# Fitting a helical minibinder to ribosomal protein bS6m

How do you cover a greasy patch of protein when charged side chains and polar backbone groups run alongside it? Hydrocarbon needs close-fitting hydrocarbon, while any polar group that loses its water needs a new partner. This is the problem posed by a helix and its neighbouring strands on small ribosomal subunit protein bS6m from sea stars (Asteroidea).

The target sequence, which may be one domain of the protein: MPGYEMALIMRVMKRSDLIEAVKRSVGAVIEQGGIVKKLENLGEKRLPYQMNVHAQKFTRGHYFVLEFDSPPNTLASLQEYLHRDVDVIKPTILNRETETREPPPCPGPYTGRYSTPEKSVRNPGKIRRDVKLDDLSK

The starting design, a minibinder of 75 residues: SSEEERSRIVLETNFEFFKEFVEEYIENGDEIAEIVAEAFYEVIIRQGNISPEMREEFEELYRIFQEEKEKRKRN

Modelled complex:
């Protein structure tokens, strides 16, 4: 099963409600046949912009990152389920870097031998075109 | 069937991670481990596709987990 990361931005709420909301999100992954591998609490943060969701405005959220494996055909329903949860501001599913493309070593670089070494190798695990959950245009 | 076998493998794999989360909680009281362990228990109990032997192991580990939670609340 392919591996994914999900960034969950939760509504800022009291601890007991937050725990319940996170449990629902983790449980949804398990119910759809996923394997939950890791959950990280990134804490309360300001949002990069004001979000208007569930008929409310948010400027802060509580961030979590969930690492899981799942059948690709379940991601769309998983994201739809989480998107409808009033305590979830935004679920974002990214493919893990399982297909990380190694940058080619300077295999004939652009200008010569004294090119600046590439230090900013990015293997972001960003959304791949085949991630069905990110295709909301159905 | 192969679908039933796949579901069993997924369940067993999730159980191994559940054990790791419980161990993490027992060792250092990690709140994330607590949340994930609770989520596993609630989902697994509802699914009904768990053998009696695995259910017994789940319940025993969950009981240990709950005892540790009560101990930490008193401290």
């Amino acid at each position: 099963m392919p591996g994914y990361e999900m960034a969950l931005i939760m509504r800022v709420m009291k601890r007991s409600d937050l725990i319940e909301a996170v449990k629902r999100s983790v449980g949804a992954v398990i119910e759809q046949g996923g394997i939950v591998k890791k959950l990280e609490n990134l804490g309360e943060k300001r949002l990069p912009y004001q979000m208007n969701v569930h008929a409310q405005k948010f400027t802060r959220g509580h961030y979590f990152v969930l690492e899981f494996d799942s059948p690709p055909n379940t991601l769309a329903s998983l994201q739809e389920y989480l998107h409808r949860d009033v305590d979830v501001i935004k679920p974002t599913i990214l493919n893990r870097e399982t297909e990380t493309r190694e940058p080619p070593p300077c295999p004939g670089p652009y200008t010569g031998r004294y090119s600046t070494p590439e230090k900013s190798v990015r293997n972001p695990g960003k959304i791949r075109r085949d991630v069905k959950l990110d295709d909301l245009s159905k | 069937s192969s679908e039933e076998e796949r579901s069993r493998i997924v369940l067993e794999t999730n159980f191994e991670f559940f054990k790791e989360f419980v161990e993490e909680y027992i060792e250092n009281g990690d709140e994330i481990a607590e949340i994930v362990a609770e989520a596993f228990y609630e989902v697994i109990i509802r699914q009904g596709n768990i053998s009696p032997e695995m259910r017994e192991e789940f319940e025993e580990l969950y009981r240990i987990f709950q005892e540790e939670k009560e101990k930490r609340k008193r401290n």

At the outset, the binder's first helix lies against the target strand that carries I35 and K37. Its second helix reaches target L39 and follows the target helix from R15 to E31.

Each trial mutates the best design so far and is compared with it, and mutations always refer to the binder. All structures and changes in binding described here are computed, and none has been measured.

## 1. What does F17Y do?

Result: F17Y is predicted to bind better, and it becomes the best design so far.

On the first helix, binder F17 rests against target I35 and K37, and tyrosine keeps both contacts. On the second helix, binder I35 now reaches target K23 and binder I44 reaches target I30. A ring with a polar tip may suit a spot beside a lysine, although no hydrogen bond from the new hydroxyl appears.

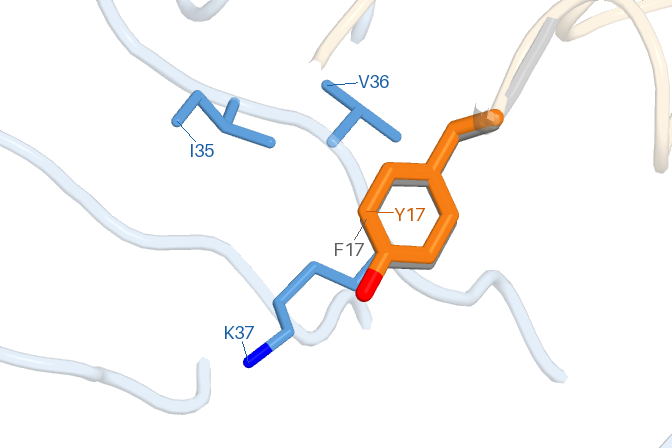
F17Y beside target I35, V36 and K37, with the old side chain in gray laid onto the new pose, the new one in orange and target residues in blue. Here and below, any dashes link polar atoms that lie close in one sampled model; the text follows the consensus of the predictions, so the two can differ.

## 2. How does E24I fare?

Result: E24I underperforms in silico and is dropped.

Neither glutamate nor isoleucine at this first-helix position holds a lasting contact with the target. Even so, the binder shifts, and its I35 loses target K23. An exposed hydrophobic side chain may favor a different placement, but no direct contact explains the outcome.

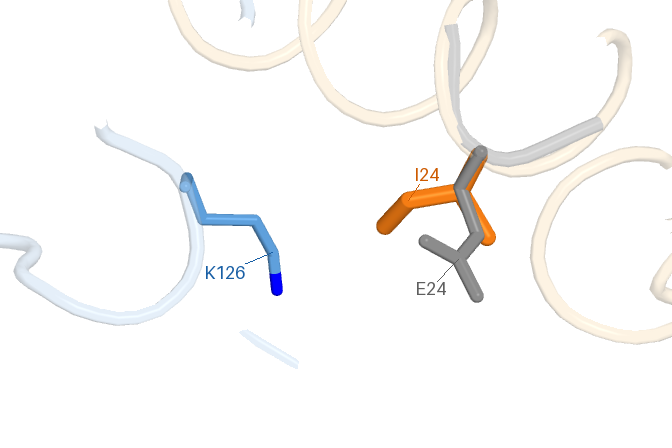
E24I near target K126, with the old binder laid onto the new pose.

## 3. What happens with V10N/F21Q/E31Q?

Result: The combination is predicted to be severely damaging and is not kept.

Beforehand, binder V10 touches target M1 and I35, binder F21 lies against target K37, and binder E31 forms a salt bridge with target R15. Afterwards, the binder cannot be placed reliably. Neutral amides replace both hydrophobic surface and a paired charge, and any of these losses could be responsible.

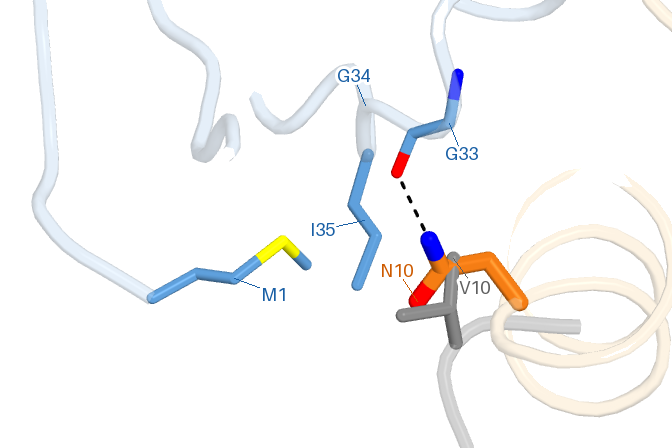
V10N with target M1, G33, G34 and I35.

## 4. What is the effect of F21L/I32T/E38K?

Result: This variant is predicted to bind far worse, so the F17Y design stays.

Binder L21 loses the contact that phenylalanine makes with target K37. Binder K38 only grazes target K23, where like charges probably repel. On the second helix, binder T32 gives up target F64, keeps L39 and N41, and adds E40 and a hydrogen bond to the L39 backbone. With gains and losses mixed, no single mutation can take the blame.

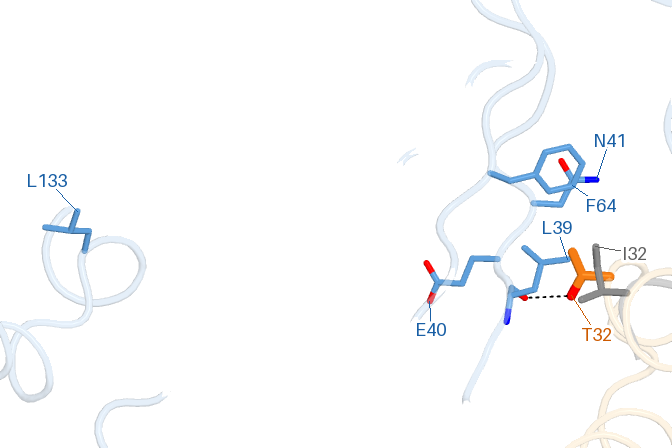
I32T among target L39, E40, N41 and F64.

## 5. What comes of E24I/E42A?

Result: The pair underperforms by a wide margin in silico and is discarded.

Alanine removes the second-helix carboxylate that pairs with target K23, and no dependable binding arrangement emerges. E24I alone does less harm to the same parent design, which suggests that the salt bridge from binder E42 matters, at least in this combination.

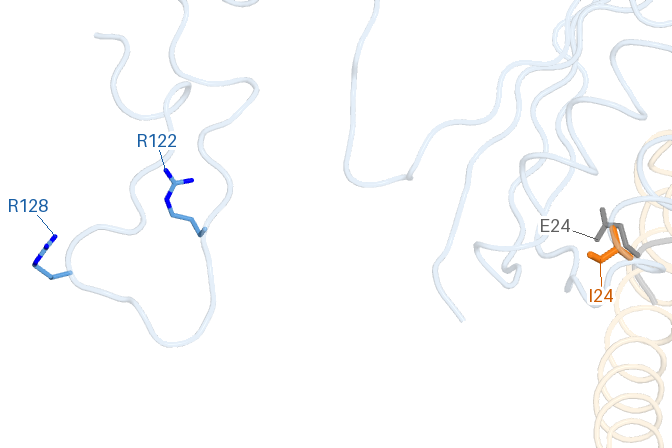
E24I with target R122 and R128.

## 6. How does E24Q/E27R compare?

Result: These mutations are predicted to be tolerated, with no clear gain, and are not carried forward.

Both first-helix positions lack a steady target partner before and after. Position 24 can apparently lose its charge here, so the trouble with E24I may lie in isoleucine's greasiness or branched shape.

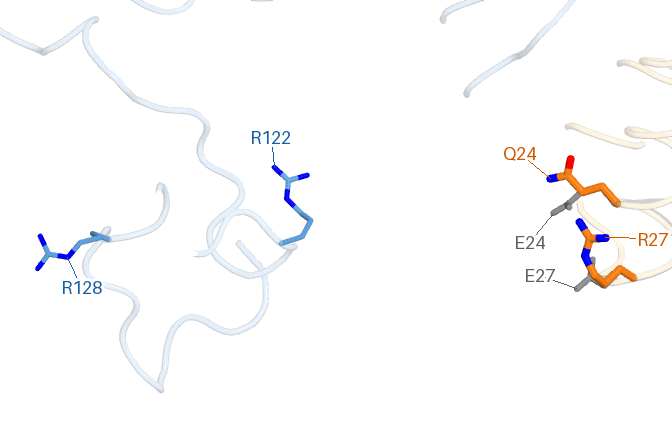
E24Q/E27R with target R122 and R128.

## 7. What does D30E/I35M do?

Result: Predicted binding is worse, and the best design so far stands.

Binder residue 30 sits in a loop and makes no lasting contact as either acid. On the second helix, binder I35 lies against target I19, V22 and K23. Methionine keeps I19 and V22 but trades K23 for target F64. A flexible chain may fit the target helix less snugly than a branched one, though this pair cannot separate the two mutations.

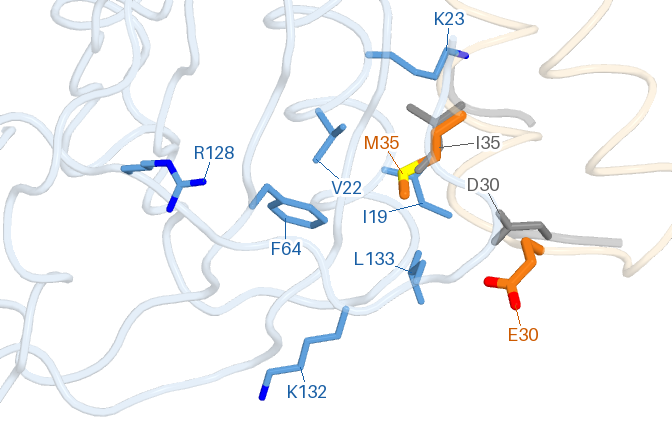
D30E/I35M with target residues including I19, V22, K23 and F64.

## 8. What happens with A39G?

Result: A39G is predicted to be highly damaging and is rejected.

The methyl group of binder A39, in the second helix, sits against target V26. Glycine loses that contact and merely brushes target K23. It probably leaves a gap in the interface, and its flexible backbone may also make the helix costlier to form.

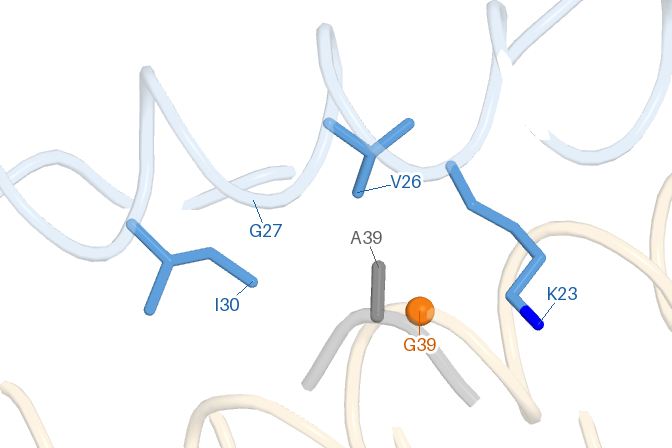
A39G facing target K23, V26, G27 and I30.

## 9. How does V10K/I32Y/I35L fare?

Result: In silico, this variant greatly underperforms, and none of it is kept.

Binder K10 retains target M1 and I35 and adds a hydrogen bond to the backbone of target G33. Binder L35 keeps the same partners as isoleucine, while the bulky Y32 holds target N41 and F64 but loses L39. The binder shifts, and its N14 loses a hydrogen bond to the backbone of target G34. Fresh contacts with target K38 and R15 apparently do not make up for the disturbed fit.

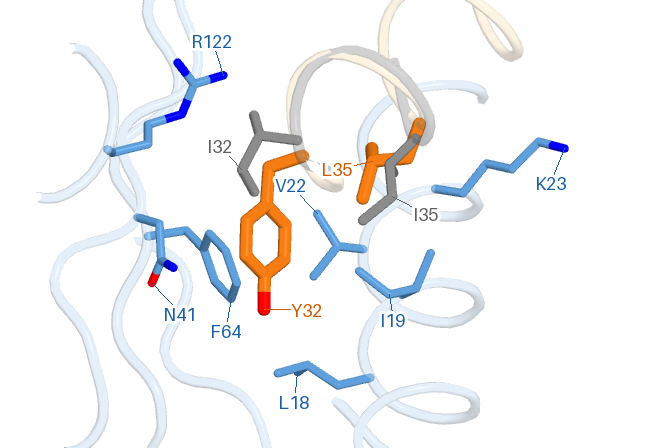
I32Y/I35L with target residues including I19, V22, K23, N41 and F64.

## 10. What does I35M do alone?

Result: I35M is predicted to bind worse and is set aside.

Methionine again touches target I19 and V22 and loses K23, which binder A39 picks up. This mutation is therefore enough to cause a setback without D30E. Isoleucine and methionine are both hydrophobic and similar in size, so shape or flexibility is the likely difference.

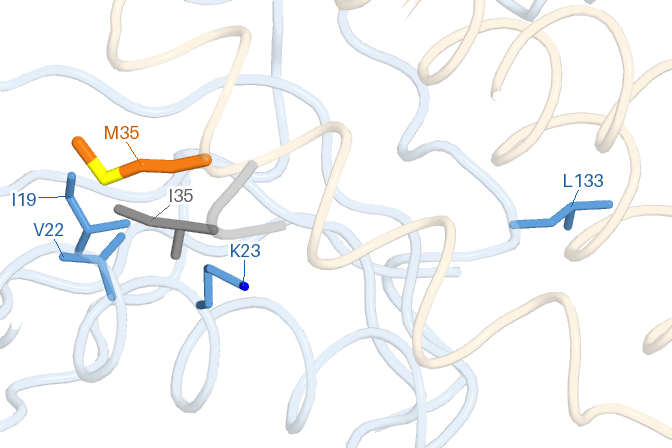
I35M beside target I19, V22 and K23.

## 11. What is the effect of S7R/A39T?

Result: S7R/A39T outperforms in silico, and both mutations join F17Y in the best design so far.

Binder residue 7, on the first helix, has no steady partner as serine or arginine. Binder T39 touches target V26 as alanine does, while binder I35 loses target V22 and K23. Threonine may fill the space by V26 more fully, but the contacts do not explain the gain, and neither mutation is tested alone.

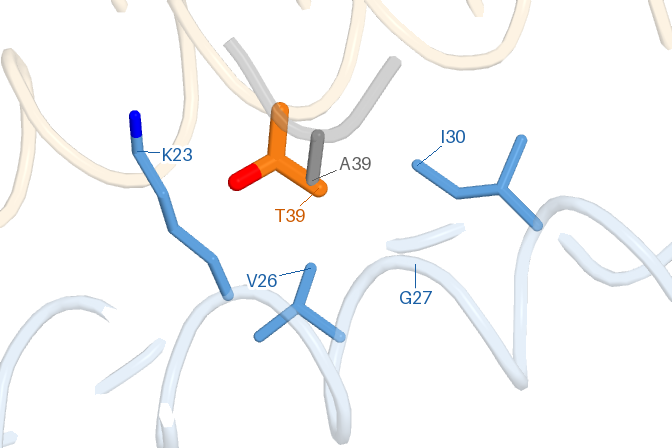
A39T facing target K23, V26, G27 and I30.

## 12. What comes of Y17W/F21Y/E24D?

Result: Much worse binding is predicted, so all three are dropped.

Binder W17 keeps target K37 but loses target I35. Binder Y21 exchanges the nonpolar contact with K37 for hydrogen bonds to the backbone of target K37 and K38. The binder moves, its E31 settling against target R15 and its I44 leaving target I30. The larger aromatics may push the first helix out of position, although E24D could contribute too.

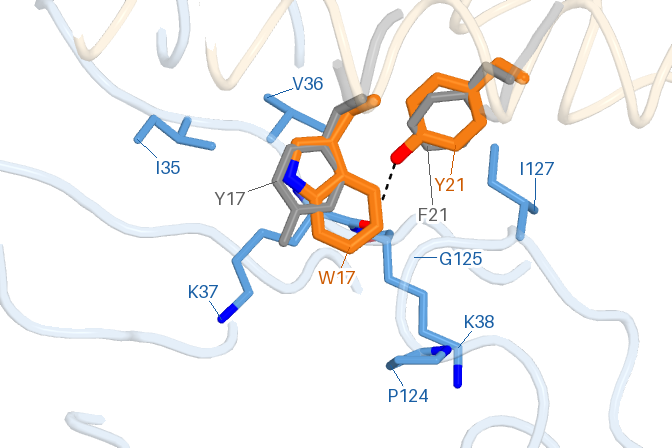
Y17W/F21Y along target I35, V36, K37 and K38, with the old binder laid onto the new pose.

## 13. How does I35Q/E38D compare?

Result: The pair is predicted to be strongly damaging and is not adopted.

Binder Q35 still touches target I19, but now sets a polar amide against hydrocarbon. Binder E38 forms a salt bridge with target K23 in the best design so far, whereas aspartate, one carbon shorter, hardly reaches the lysine. Binder V43 also loses target G27. Either mismatched polarity or lost reach could account for the decline.

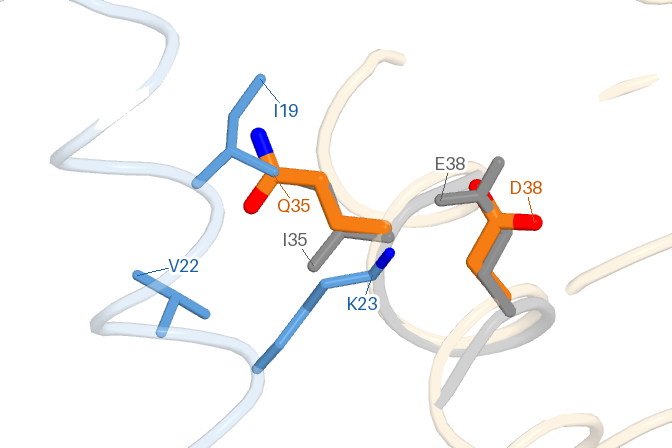
I35Q/E38D with target I19, V22 and K23.

## 14. What happens with N14V/T39Y?

Result: This design underperforms heavily in silico and is discarded.

Binder N14, on the first helix, normally touches target I35 and hydrogen-bonds to the backbone of target G34 and V36. A valine side chain cannot make such bonds, and tyrosine is probably too large for the place binder T39 occupies against target V26. The modelled complex is too uncertain to check either idea.

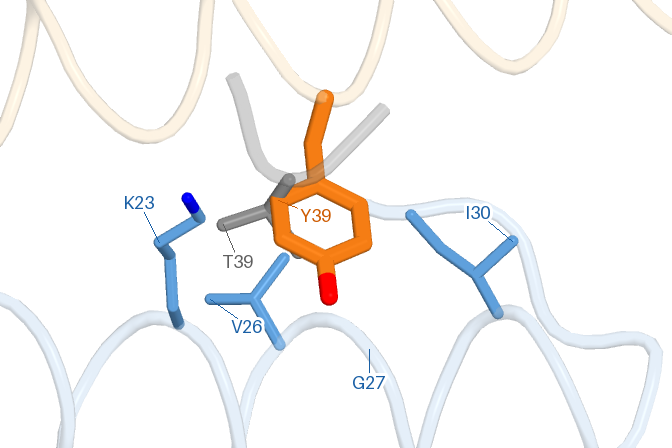
T39Y facing target K23, V26, G27 and I30.

## 15. What does I32T/V36L/F40I do?

Result: The trio is predicted to be advantageous and is carried into the best design so far.

All three sit on the second helix. Binder T32 gives up target N41 and F64 but stays against target L39 and hydrogen-bonds to its backbone. Binder L36 extends beyond valine's contact with target L39 to reach V26 and K38, spanning helix and strand. Binder I40 keeps phenylalanine's partners, target I30 and V36. Elsewhere, binder I35 gains target L39 and binder I44 loses target I30.

Growing one side chain while shrinking its neighbours may let the helix sit more closely. The credit belongs to the set, since I32T makes the same hydrogen bond in trial 4, where the design fares badly.

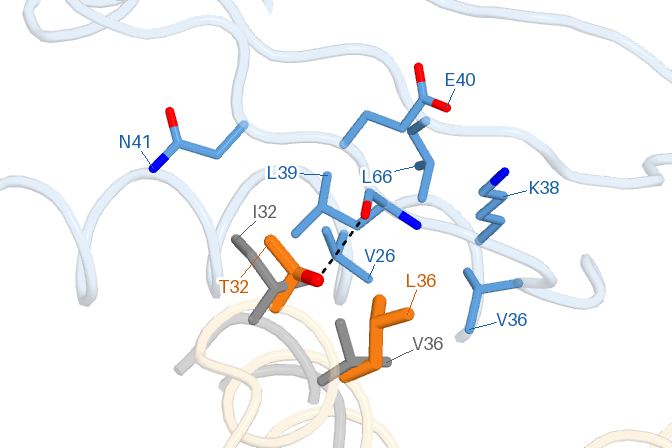
I32T/V36L with target residues including V26, V36, K38, L39 and N41.

## 16. How does R6M fare?

Result: Predicted binding is about the same, and R6 stays.

This position lies early in the binder's first helix, where neither side chain engages the target. That fits with a swap of charge for hydrocarbon making little difference.

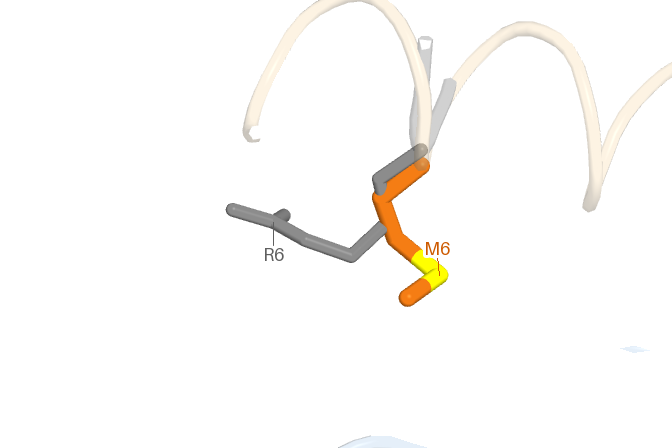
R6M, with no target residue close enough to be drawn.

## 17. What is the effect of Y25F/D30S?

Result: The pair performs on a par with the best design so far in silico and is not kept.

The binder loses a hydroxyl from its first helix and a charge from the following loop. Neither position has a lasting target contact in either form, so the interface probably has little to lose.

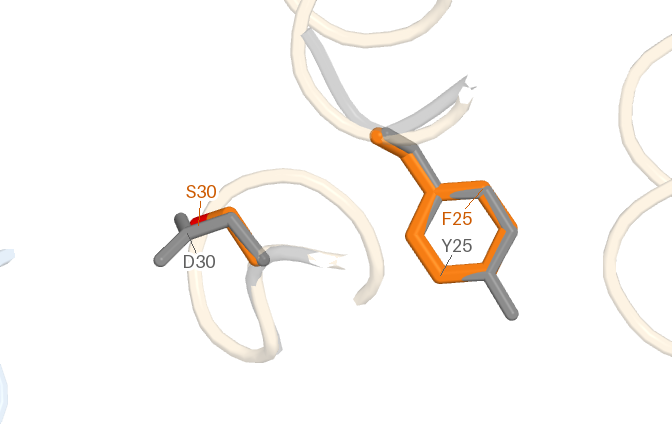
Y25F/D30S, with no target residue near enough to show.

## 18. What comes of E67A?

Result: E67A is predicted to be tolerated without improving anything, so it is left out.

Binder residue 67 belongs to the third helix and has no steady contact as glutamate or alanine. Unlike binder E42, this glutamate has no salt bridge with the target to give up.

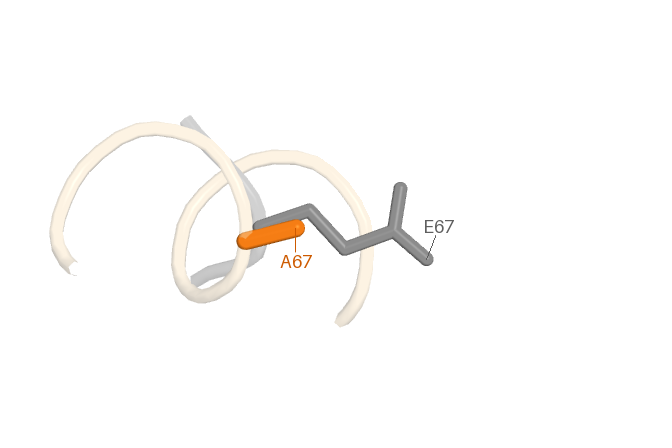
E67A, with no target residue within drawing range.

## 19. What does N14Y do?

Result: N14Y is predicted to bind worse, and asparagine remains.

Tyrosine still hydrogen-bonds to the backbone of target G34 and V36, and it spreads from target I35 onto I30, G34 and V36. The second helix pays for this local gain. Although binder T32 picks up target N41, binder E38 loses its salt bridge to target K23, binder I40 leaves target I30, and binder V43 leaves target G27. The ring may act as a wedge that loosens the neighbouring helix.

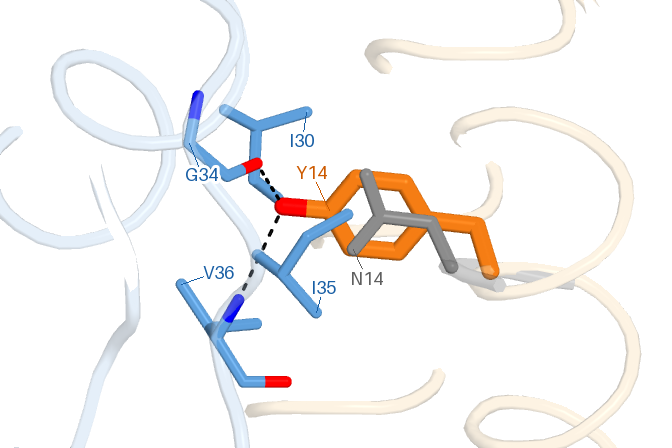
N14Y with target I30, G34, I35 and V36.

## What this target wants from a binder

The best design overall carries S7R/F17Y/I32T/V36L/A39T/F40I, from trials 1, 11 and 15. It is predicted to bind far better than the starting design, and its interface is modelled with confidence.

Its sequence: SSEEERRRIVLETNFEYFKEFVEEYIENGDETAEILAETIYEVIIRQGNISPEMREEFEELYRIFQEEKEKRKRN

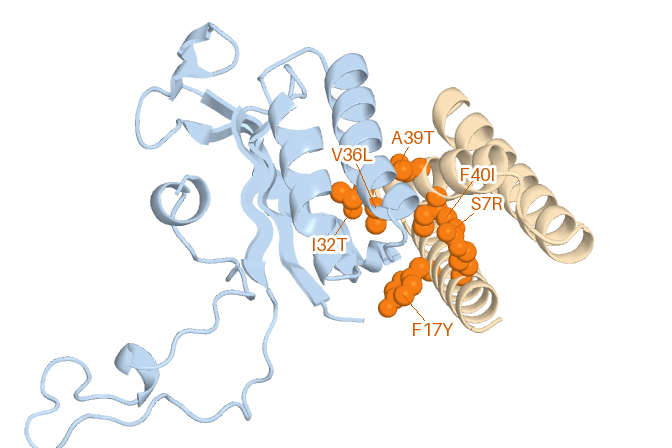
The final complex, with the target in pale blue, the binder in pale orange and side chains that differ from the start as orange spheres.

On the binder's first helix, the predictions favor a compact hydrogen-bonding side chain, N14, for the backbone of target G34 and V36. They also favor moderately sized aromatics, with Y17 over target I35 and K37 and F21 against K37.

On the second helix, they favor a closely fitted, mostly aliphatic face. Binder I35 meets target I19 and L39, and the small T39 meets target V26. Binder T32, L36 and I40 are favored as a set, bonding to the backbone of target L39 and covering target V26, I30 and V36. Around this face, binder E38 and E42 pair with target K23, and binder E31 pairs with target R15. Binder T13, V43 and R46 also make contact, the last through a salt bridge to target E31, but no trial varies them.

The predictions disfavor glycine at binder position 39, methionine at 35, tyrosine at 14 and isoleucine at 24. On the weaker evidence of combined mutations, they also argue against shortening, removing or reversing the acids facing target K23, replacing F21, and putting larger rings at positions 17, 32 or 39. Most changes away from the interface make little predicted difference. Within it, the favored side chains are those that fit their own spot while leaving both helices seated.